Engineer: The target is a bacterial DUF3703 domain-containing protein, with this sequence: MNKTLEDAFENEMSLGKFFYFSADFINSFSHFERAHVLGQRYVIPHTRTHFWMLRIGIKRRDLKEIVGQLFRIPVGMIGSAIGIVPTGNTGGSNVNALLKMKIPMDLQKTIDGDK

The starting design is a 94-residue minibinder: SEEPKEAAKDVLENLKRMLIELLRQYYGKENEEKFKKEAEKVKAIKSPEEFDKKLDEVKKLIAGNPELESSPSYQIGESNRGPLKRAYEIAESQ

Co-folded model of the target and the binder:
């Protein structure tokens, strides 16, 4: 992960954590979705995003999110490790875990710079 | 708790690193001393207001350079002025 991609990823993670501890779980989840898109190709960043989505699910008592994230953590780790990921997937239980999704332009530019 | 304050500070530090990266791209290796001086000014930023002022200066510096104006290093800083300020305001109210 180059410096620009890493910094963009950590920025989204930091905003996600900020809103999490402020109990604004809608904004928190949105930032972790953006972080998931940025870090999806890398095992550790990818797993970190799912862990926080799980924490949000627990705080919201959202069983669908909790169960979905427990599935996505090990599956996502393997997918990133072998280089097979559904590019652009936002990572929440509200989307199919294998669905490729359109990447917002600002994130796409950052991802393209890492290639 | 301290966690919201730490998270807000992390946001500022992330945006400062991206601003330094933008300055690296602008100055190149040919202007290493100017880059170092400007990077130290960015490292000294401790508030969203200071960050805004510095980003405004850098925006003027890169004006007319489409490659830098469209770069992730610039665009992410610009789009996060509001979230950064809001994060600090909420963290200080706790």

Analyst: Every structure and outcome here is computed by a prediction model, not measured in an assay.

Engineer: Tell me if arginine in place of the binder's Val11 compromises binding.

Analyst: Yes, predicted binding is compromised. Val11, on helix 1, rests against the target's Ser14 and Leu15. The variant cannot be placed reliably, so I can only infer that a long, charged side chain fits this spot poorly. The starting design remains the current lead.

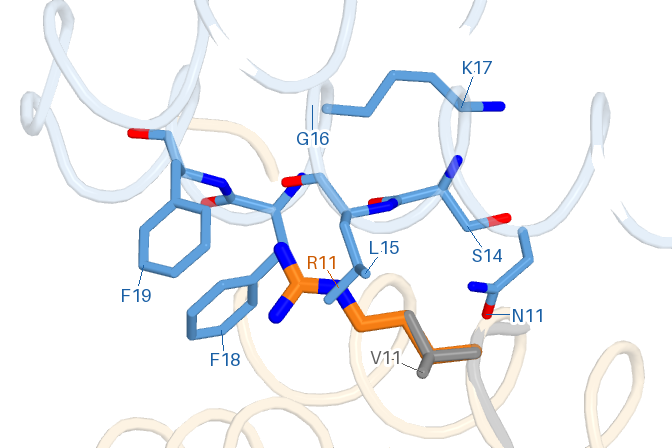
Arginine (orange) in place of Val11 (gray), overlaid on the earlier pose, with target residues including Ser14, Leu15 and Phe18 in blue. Only one of the repeated predictions is pictured each time, with dashes for its possible hydrogen bonds; a bond that most other predictions lack is treated as absent in the text.

Engineer: Do phenylalanine in place of Met18 and tyrosine in place of Asn80 improve complementarity with the target?

Analyst: No, predicted binding worsens. Met18, on helix 1, lies against the target's Asp7 and Ala8, while Asn80, on helix 5, grazes its Asn11 and Leu15. The rings may be too bulky, but the pose is uncertain and this trial cannot separate their effects.

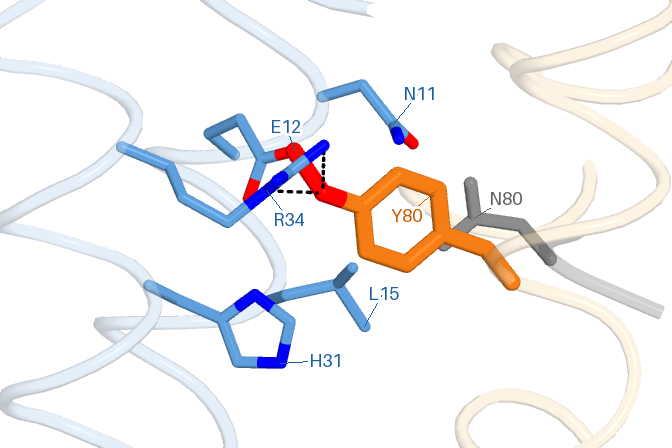
Tyrosine in place of Asn80, with target residues including Asn11, Leu15 and His31.

Engineer: Is binding lost with tyrosine in place of Met18?

Analyst: Yes, modelled binding declines. No dependable pose emerges, though a rigid ring plausibly cannot settle against the target's Asp7 and Ala8 as flexible methionine does.

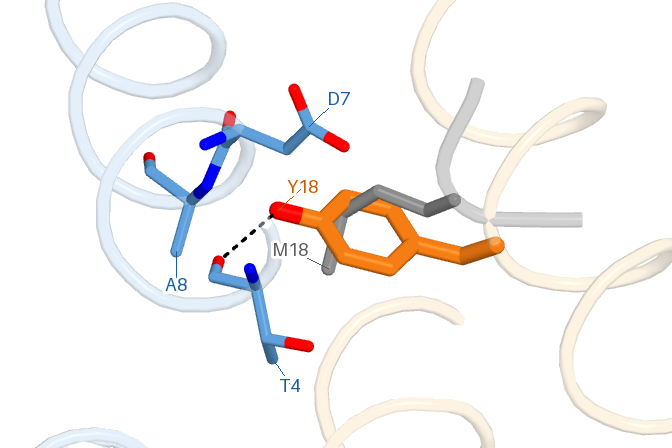
Tyrosine in place of Met18, with the target's Thr4, Asp7 and Ala8.

Engineer: Tell me if histidine in place of Met18, with methionine in place of Ile90, compromises binding.

Analyst: Yes, it is predicted to. One mutation brings a polar ring to the site facing the target's Asp7 and Ala8, and the other alters a helix 5 contact with its Phe18. Either could be responsible, and the new contacts are unresolved.

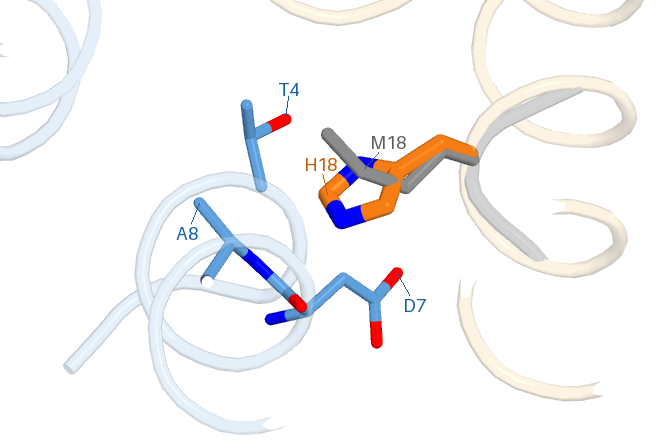
Histidine in place of Met18, overlaid on the earlier pose, with the target's Thr4, Asp7 and Ala8.

Engineer: Does glutamine in place of Val11 improve the fit?

Analyst: No, computed binding worsens. The binder's placement is again uncertain. Like arginine, glutamine is longer and more polar than valine, which suggests that the target's Ser14 and Leu15 prefer a compact, nonpolar partner.

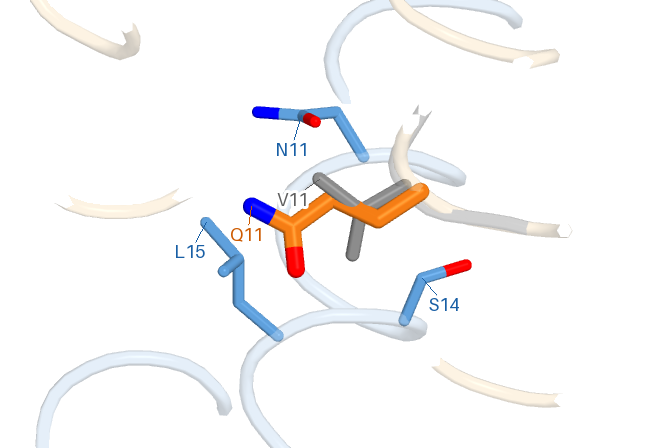
Glutamine in place of Val11, overlaid on the earlier pose, with the target's Asn11, Ser14 and Leu15.

Engineer: Is binding lost with leucine in place of Ile76?

Analyst: No, predicted binding is roughly preserved. Ile76, on helix 5, touches the target's Ala8. A similar hydrophobic side chain may serve equally, though the pose is too doubtful to confirm that. The current lead keeps isoleucine.

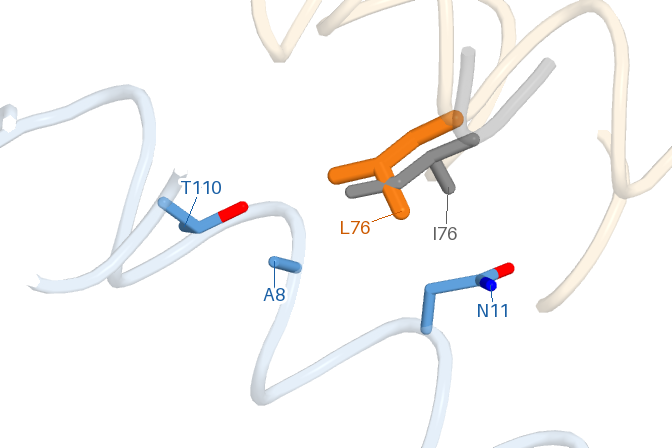
Leucine in place of Ile76, with the target's Ala8, Asn11 and Thr110.

Engineer: Tell me if phenylalanine in place of Met18 compromises binding on its own.

Analyst: Yes, modelled binding suffers. There is no trustworthy pose to inspect, but phenylalanine lacks tyrosine's hydroxyl and still fares worse, pointing to ring size or shape as the difficulty beside the target's Asp7 and Ala8.

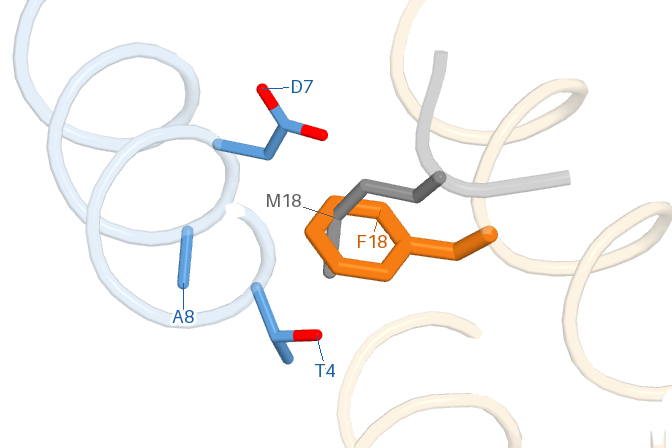
Phenylalanine in place of Met18, with the target's Thr4, Asp7 and Ala8.

Engineer: Does leucine in place of Met18 improve complementarity?

Analyst: Yes, predicted binding improves greatly. Methionine touches the target's Asp7 and Ala8, and leucine just Asp7, so contacts alone don't explain it. Leucine favors helices, is less floppy than methionine and is smaller than the aromatic side chains, which may help it seat. This becomes the current lead.

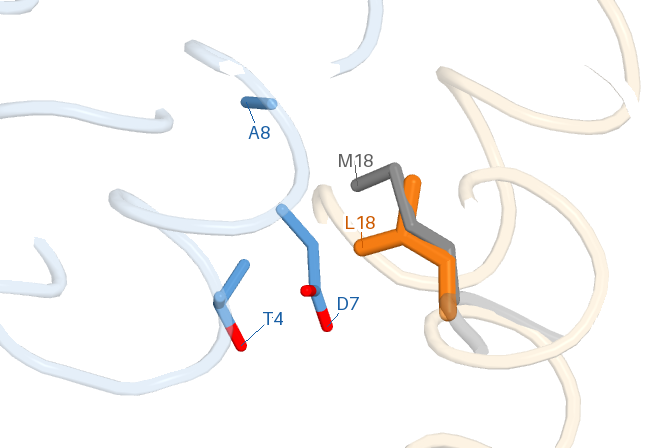
Leucine in place of Met18, with the target's Thr4, Asp7 and Ala8.

Engineer: Is binding lost with glutamate in place of the binder's Asp10?

Analyst: No, the prediction is a gain. From helix 1, aspartate only brushes the target's Ser14 and Lys17. Glutamate hydrogen-bonds to that serine and forms a salt bridge with the lysine, apparently because an extra methylene brings the same charge within reach. It joins the current lead, where the binder's Glu21 also gains a hydrogen bond to the backbone of the target's Thr4.

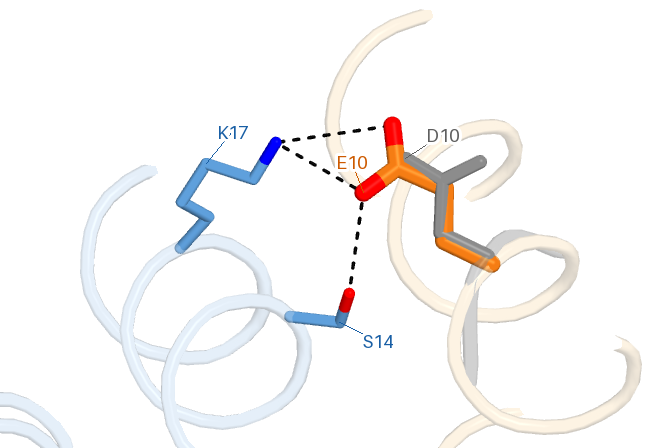
Glutamate in place of Asp10, with the target's Ser14 and Lys17.

Engineer: Tell me if leucine in place of Ala91 compromises binding.

Analyst: Yes, computed binding falls sharply. Ala91, on helix 5, skims the target's Phe18, whereas leucine finds no stable partner. The binder's Pro83 gains contact with the target's Leu15, but Leu18 and Glu21 on the binder lose the target's Thr4, and that glutamate also leaves the target's Lys3. The added bulk may shift how the binder sits.

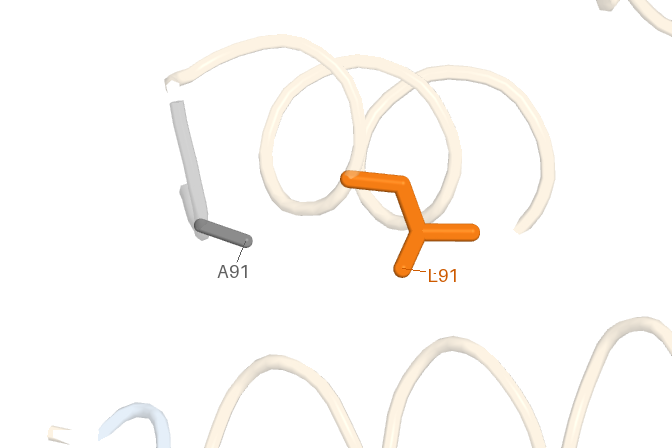
Leucine in place of Ala91, with the old binder overlaid on the new pose.

Engineer: Do leucine in place of Pro4 and leucine in place of Pro83 improve complementarity?

Analyst: Yes, modelled binding improves. On helix 1, Leu4 keeps proline's contacts with the target's Phe18 and Phe21 and adds its Ser22. On helix 5, Leu83 meets the target's Leu15 and Phe19, where proline has no lasting contact. Fuller hydrophobic coverage and more regular helices could both contribute, though neither mutation can be credited alone. Both enter the current lead.

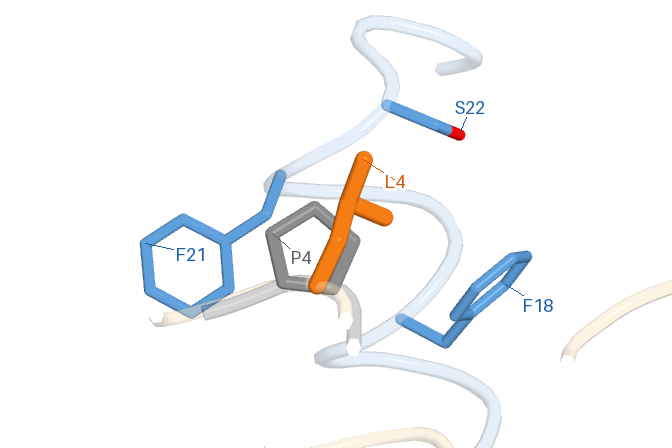
Leucine in place of Pro4, with the target's Phe18, Phe21 and Ser22.

Engineer: Is binding lost with serine in place of the binder's Ala8 and leucine in place of its Asn14?

Analyst: Yes, predicted binding declines steeply. Both sit on helix 1, with the alanine against the target's Phe18. The asparagine nestles against the target's Glu10 and Asn11, hydrogen-bonding to its Glu10 backbone and Ser14. Leucine's side chain cannot make those bonds, and serine puts polarity beside a ring. Either may matter, and the variant has no reliable pose.

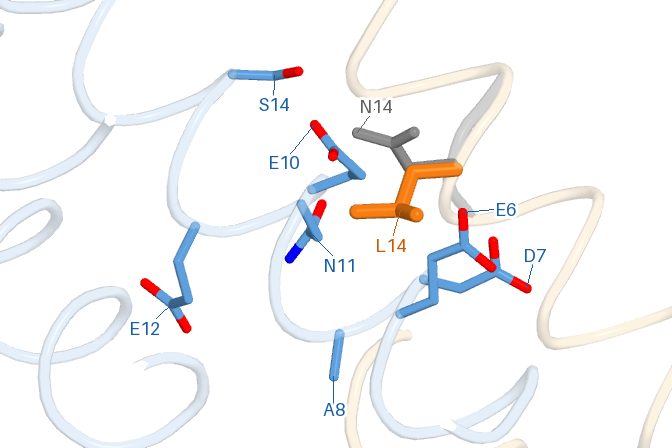
Leucine in place of Asn14, overlaid on the earlier pose, with target residues including Glu10, Asn11 and Ser14.

Engineer: Tell me if glutamate in place of Gln25 compromises binding.

Analyst: No, binding is expected to stay about the same. Neither side chain at this helix 1 position consistently reaches the target, which probably explains why the charge matters little. The current lead is unchanged.

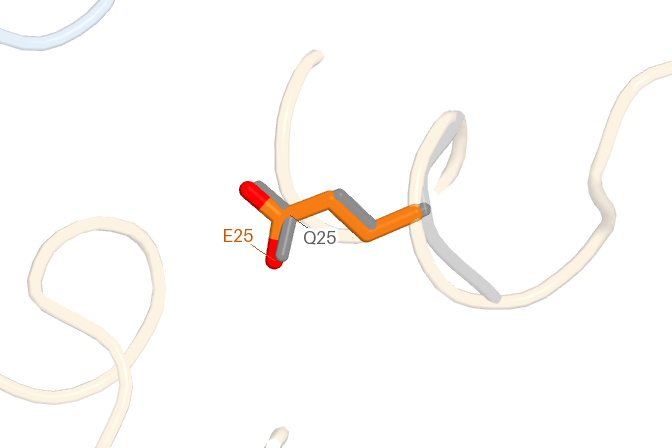
Glutamate in place of the binder's Gln25.

Engineer: Does lysine in place of Arg17, with glutamate in place of Gln25, improve the fit?

Analyst: No, computed binding is essentially unchanged. On helix 1, lysine still touches the target's Asp7, but loses arginine's salt bridge to it and approaches the target's like-charged Lys3. Glutamate just grazes the target's Thr4. That salt bridge seems dispensable here, but neither mutation is kept.

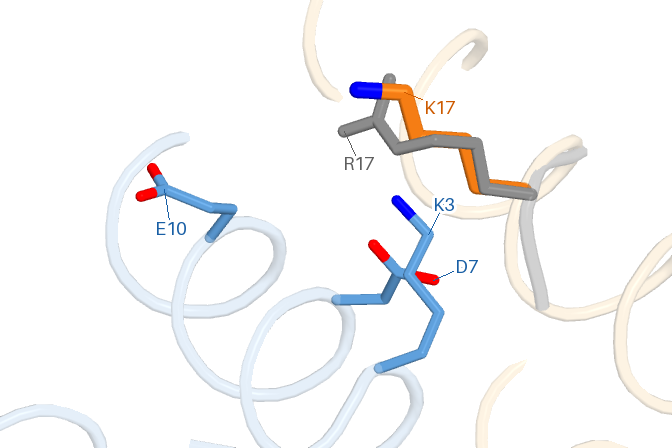
Lysine in place of Arg17, with the target's Lys3, Asp7 and Glu10.

Engineer: Is binding lost with phenylalanine in place of Leu18?

Analyst: Yes, modelled binding declines. Leucine lies against the target's Thr4 and Asp7, while the ring meets its Asp7, Ala8 and Asn11. The binder's Glu21 loses its bond to the target's Thr4 backbone, and the binder's Ala7 parts from the target's Lys17. The ring seems to make room at the expense of other contacts.

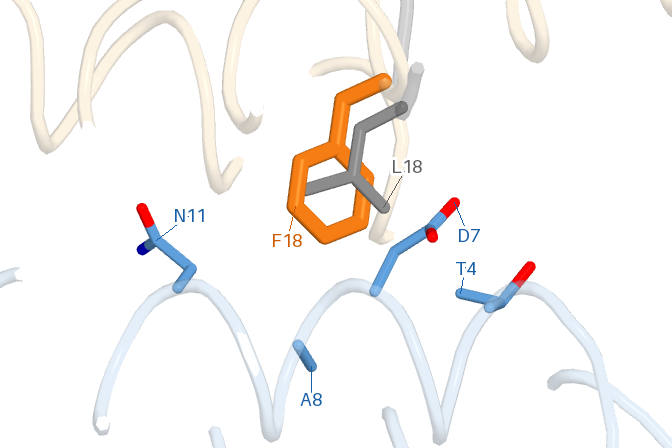
Phenylalanine in place of Leu18, with the target's Thr4, Asp7, Ala8 and Asn11.

Engineer: Tell me if aspartate in place of the binder's Glu10, with methionine in place of Asn14, compromises binding.

Analyst: Yes, predicted binding is severely compromised. With no credible pose, I can only infer why. Aspartate probably falls short of the target's Ser14 and Lys17 again, and methionine cannot reproduce asparagine's hydrogen bonds. Each mutation's share is unknown.

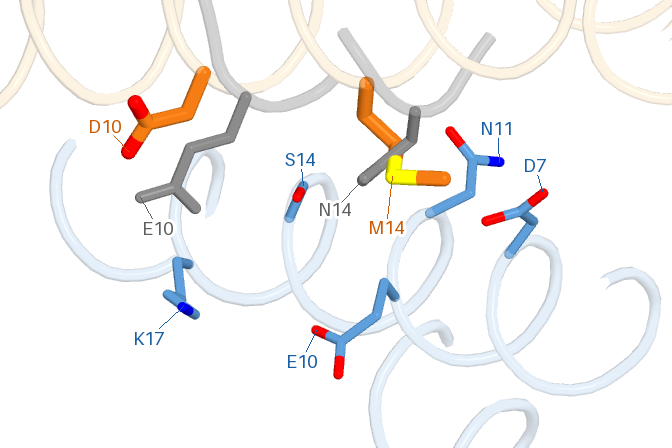
Methionine in place of Asn14 and aspartate in place of the binder's Glu10, with target residues including Glu10, Ser14 and Lys17.

Engineer: Does leucine in place of Ala91 improve complementarity now that the binder carries Leu4 and Leu83?

Analyst: No, computed binding worsens. Alanine's faint touch on the target's Phe18 again gives way to no stable contact. The binder's Val11, Leu18 and Pro72 pick up the target's Phe18, Asn11 and Thr4, respectively. However, its Glu10 loses the hydrogen bond to the target's Ser14, its Arg17 the salt bridge to the target's Asp7, and its Leu18 the contact with the target's Thr4. This again suggests a shifted binder.

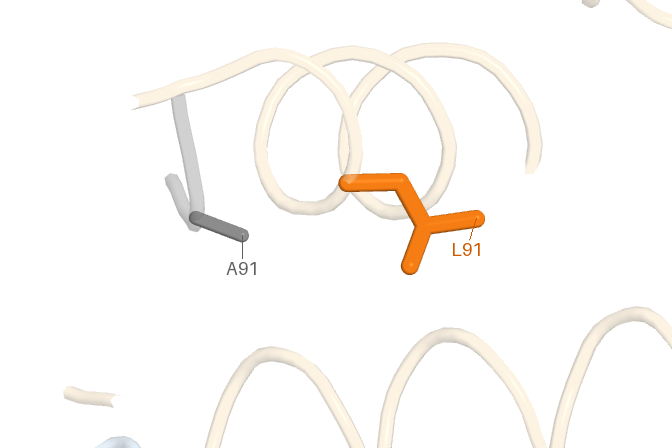
Leucine in place of Ala91, with the earlier binder superimposed on the new pose.

Engineer: Which design ranks best overall?

Analyst: The one with leucine in place of Pro4, Met18 and Pro83, and glutamate in place of Asp10. It ranks far above the start and has a confidently predicted interface: SEELKEAAKEVLENLKRLLIELLRQYYGKENEEKFKKEAEKVKAIKSPEEFDKKLDEVKKLIAGNPELESSPSYQIGESNRGLLKRAYEIAESQ

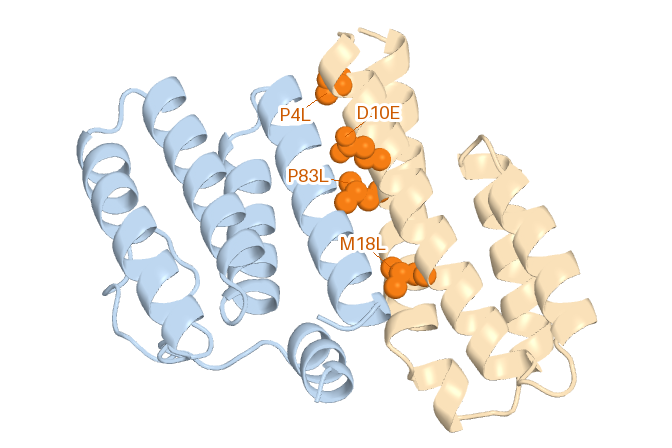
The whole complex, with the target pale blue, the binder pale orange and side chains that differ from the start as orange spheres.

Engineer: What does this target want from a binder?

Analyst: The predictions favor nonpolar cover for the target's Leu15, Phe18, Phe19 and Phe21, supplied by the binder's Leu4, Ala7, Ala8 and Val11 on helix 1 and Leu83, Ala87 and Ile90 on helix 5. Beside that patch, they favor a glutamate at binder position 10 to reach the target's Ser14 and Lys17, and leucine at 18 against its Thr4 and Asp7. A hydrogen-bonding asparagine at binder position 14 also looks important, although no trial changes it alone.

The binder appears to tolerate conservative mutations at 17, 25 and 76. The predictions argue against aromatic rings at 18, long polar side chains at 11 and leucine's bulk at 91.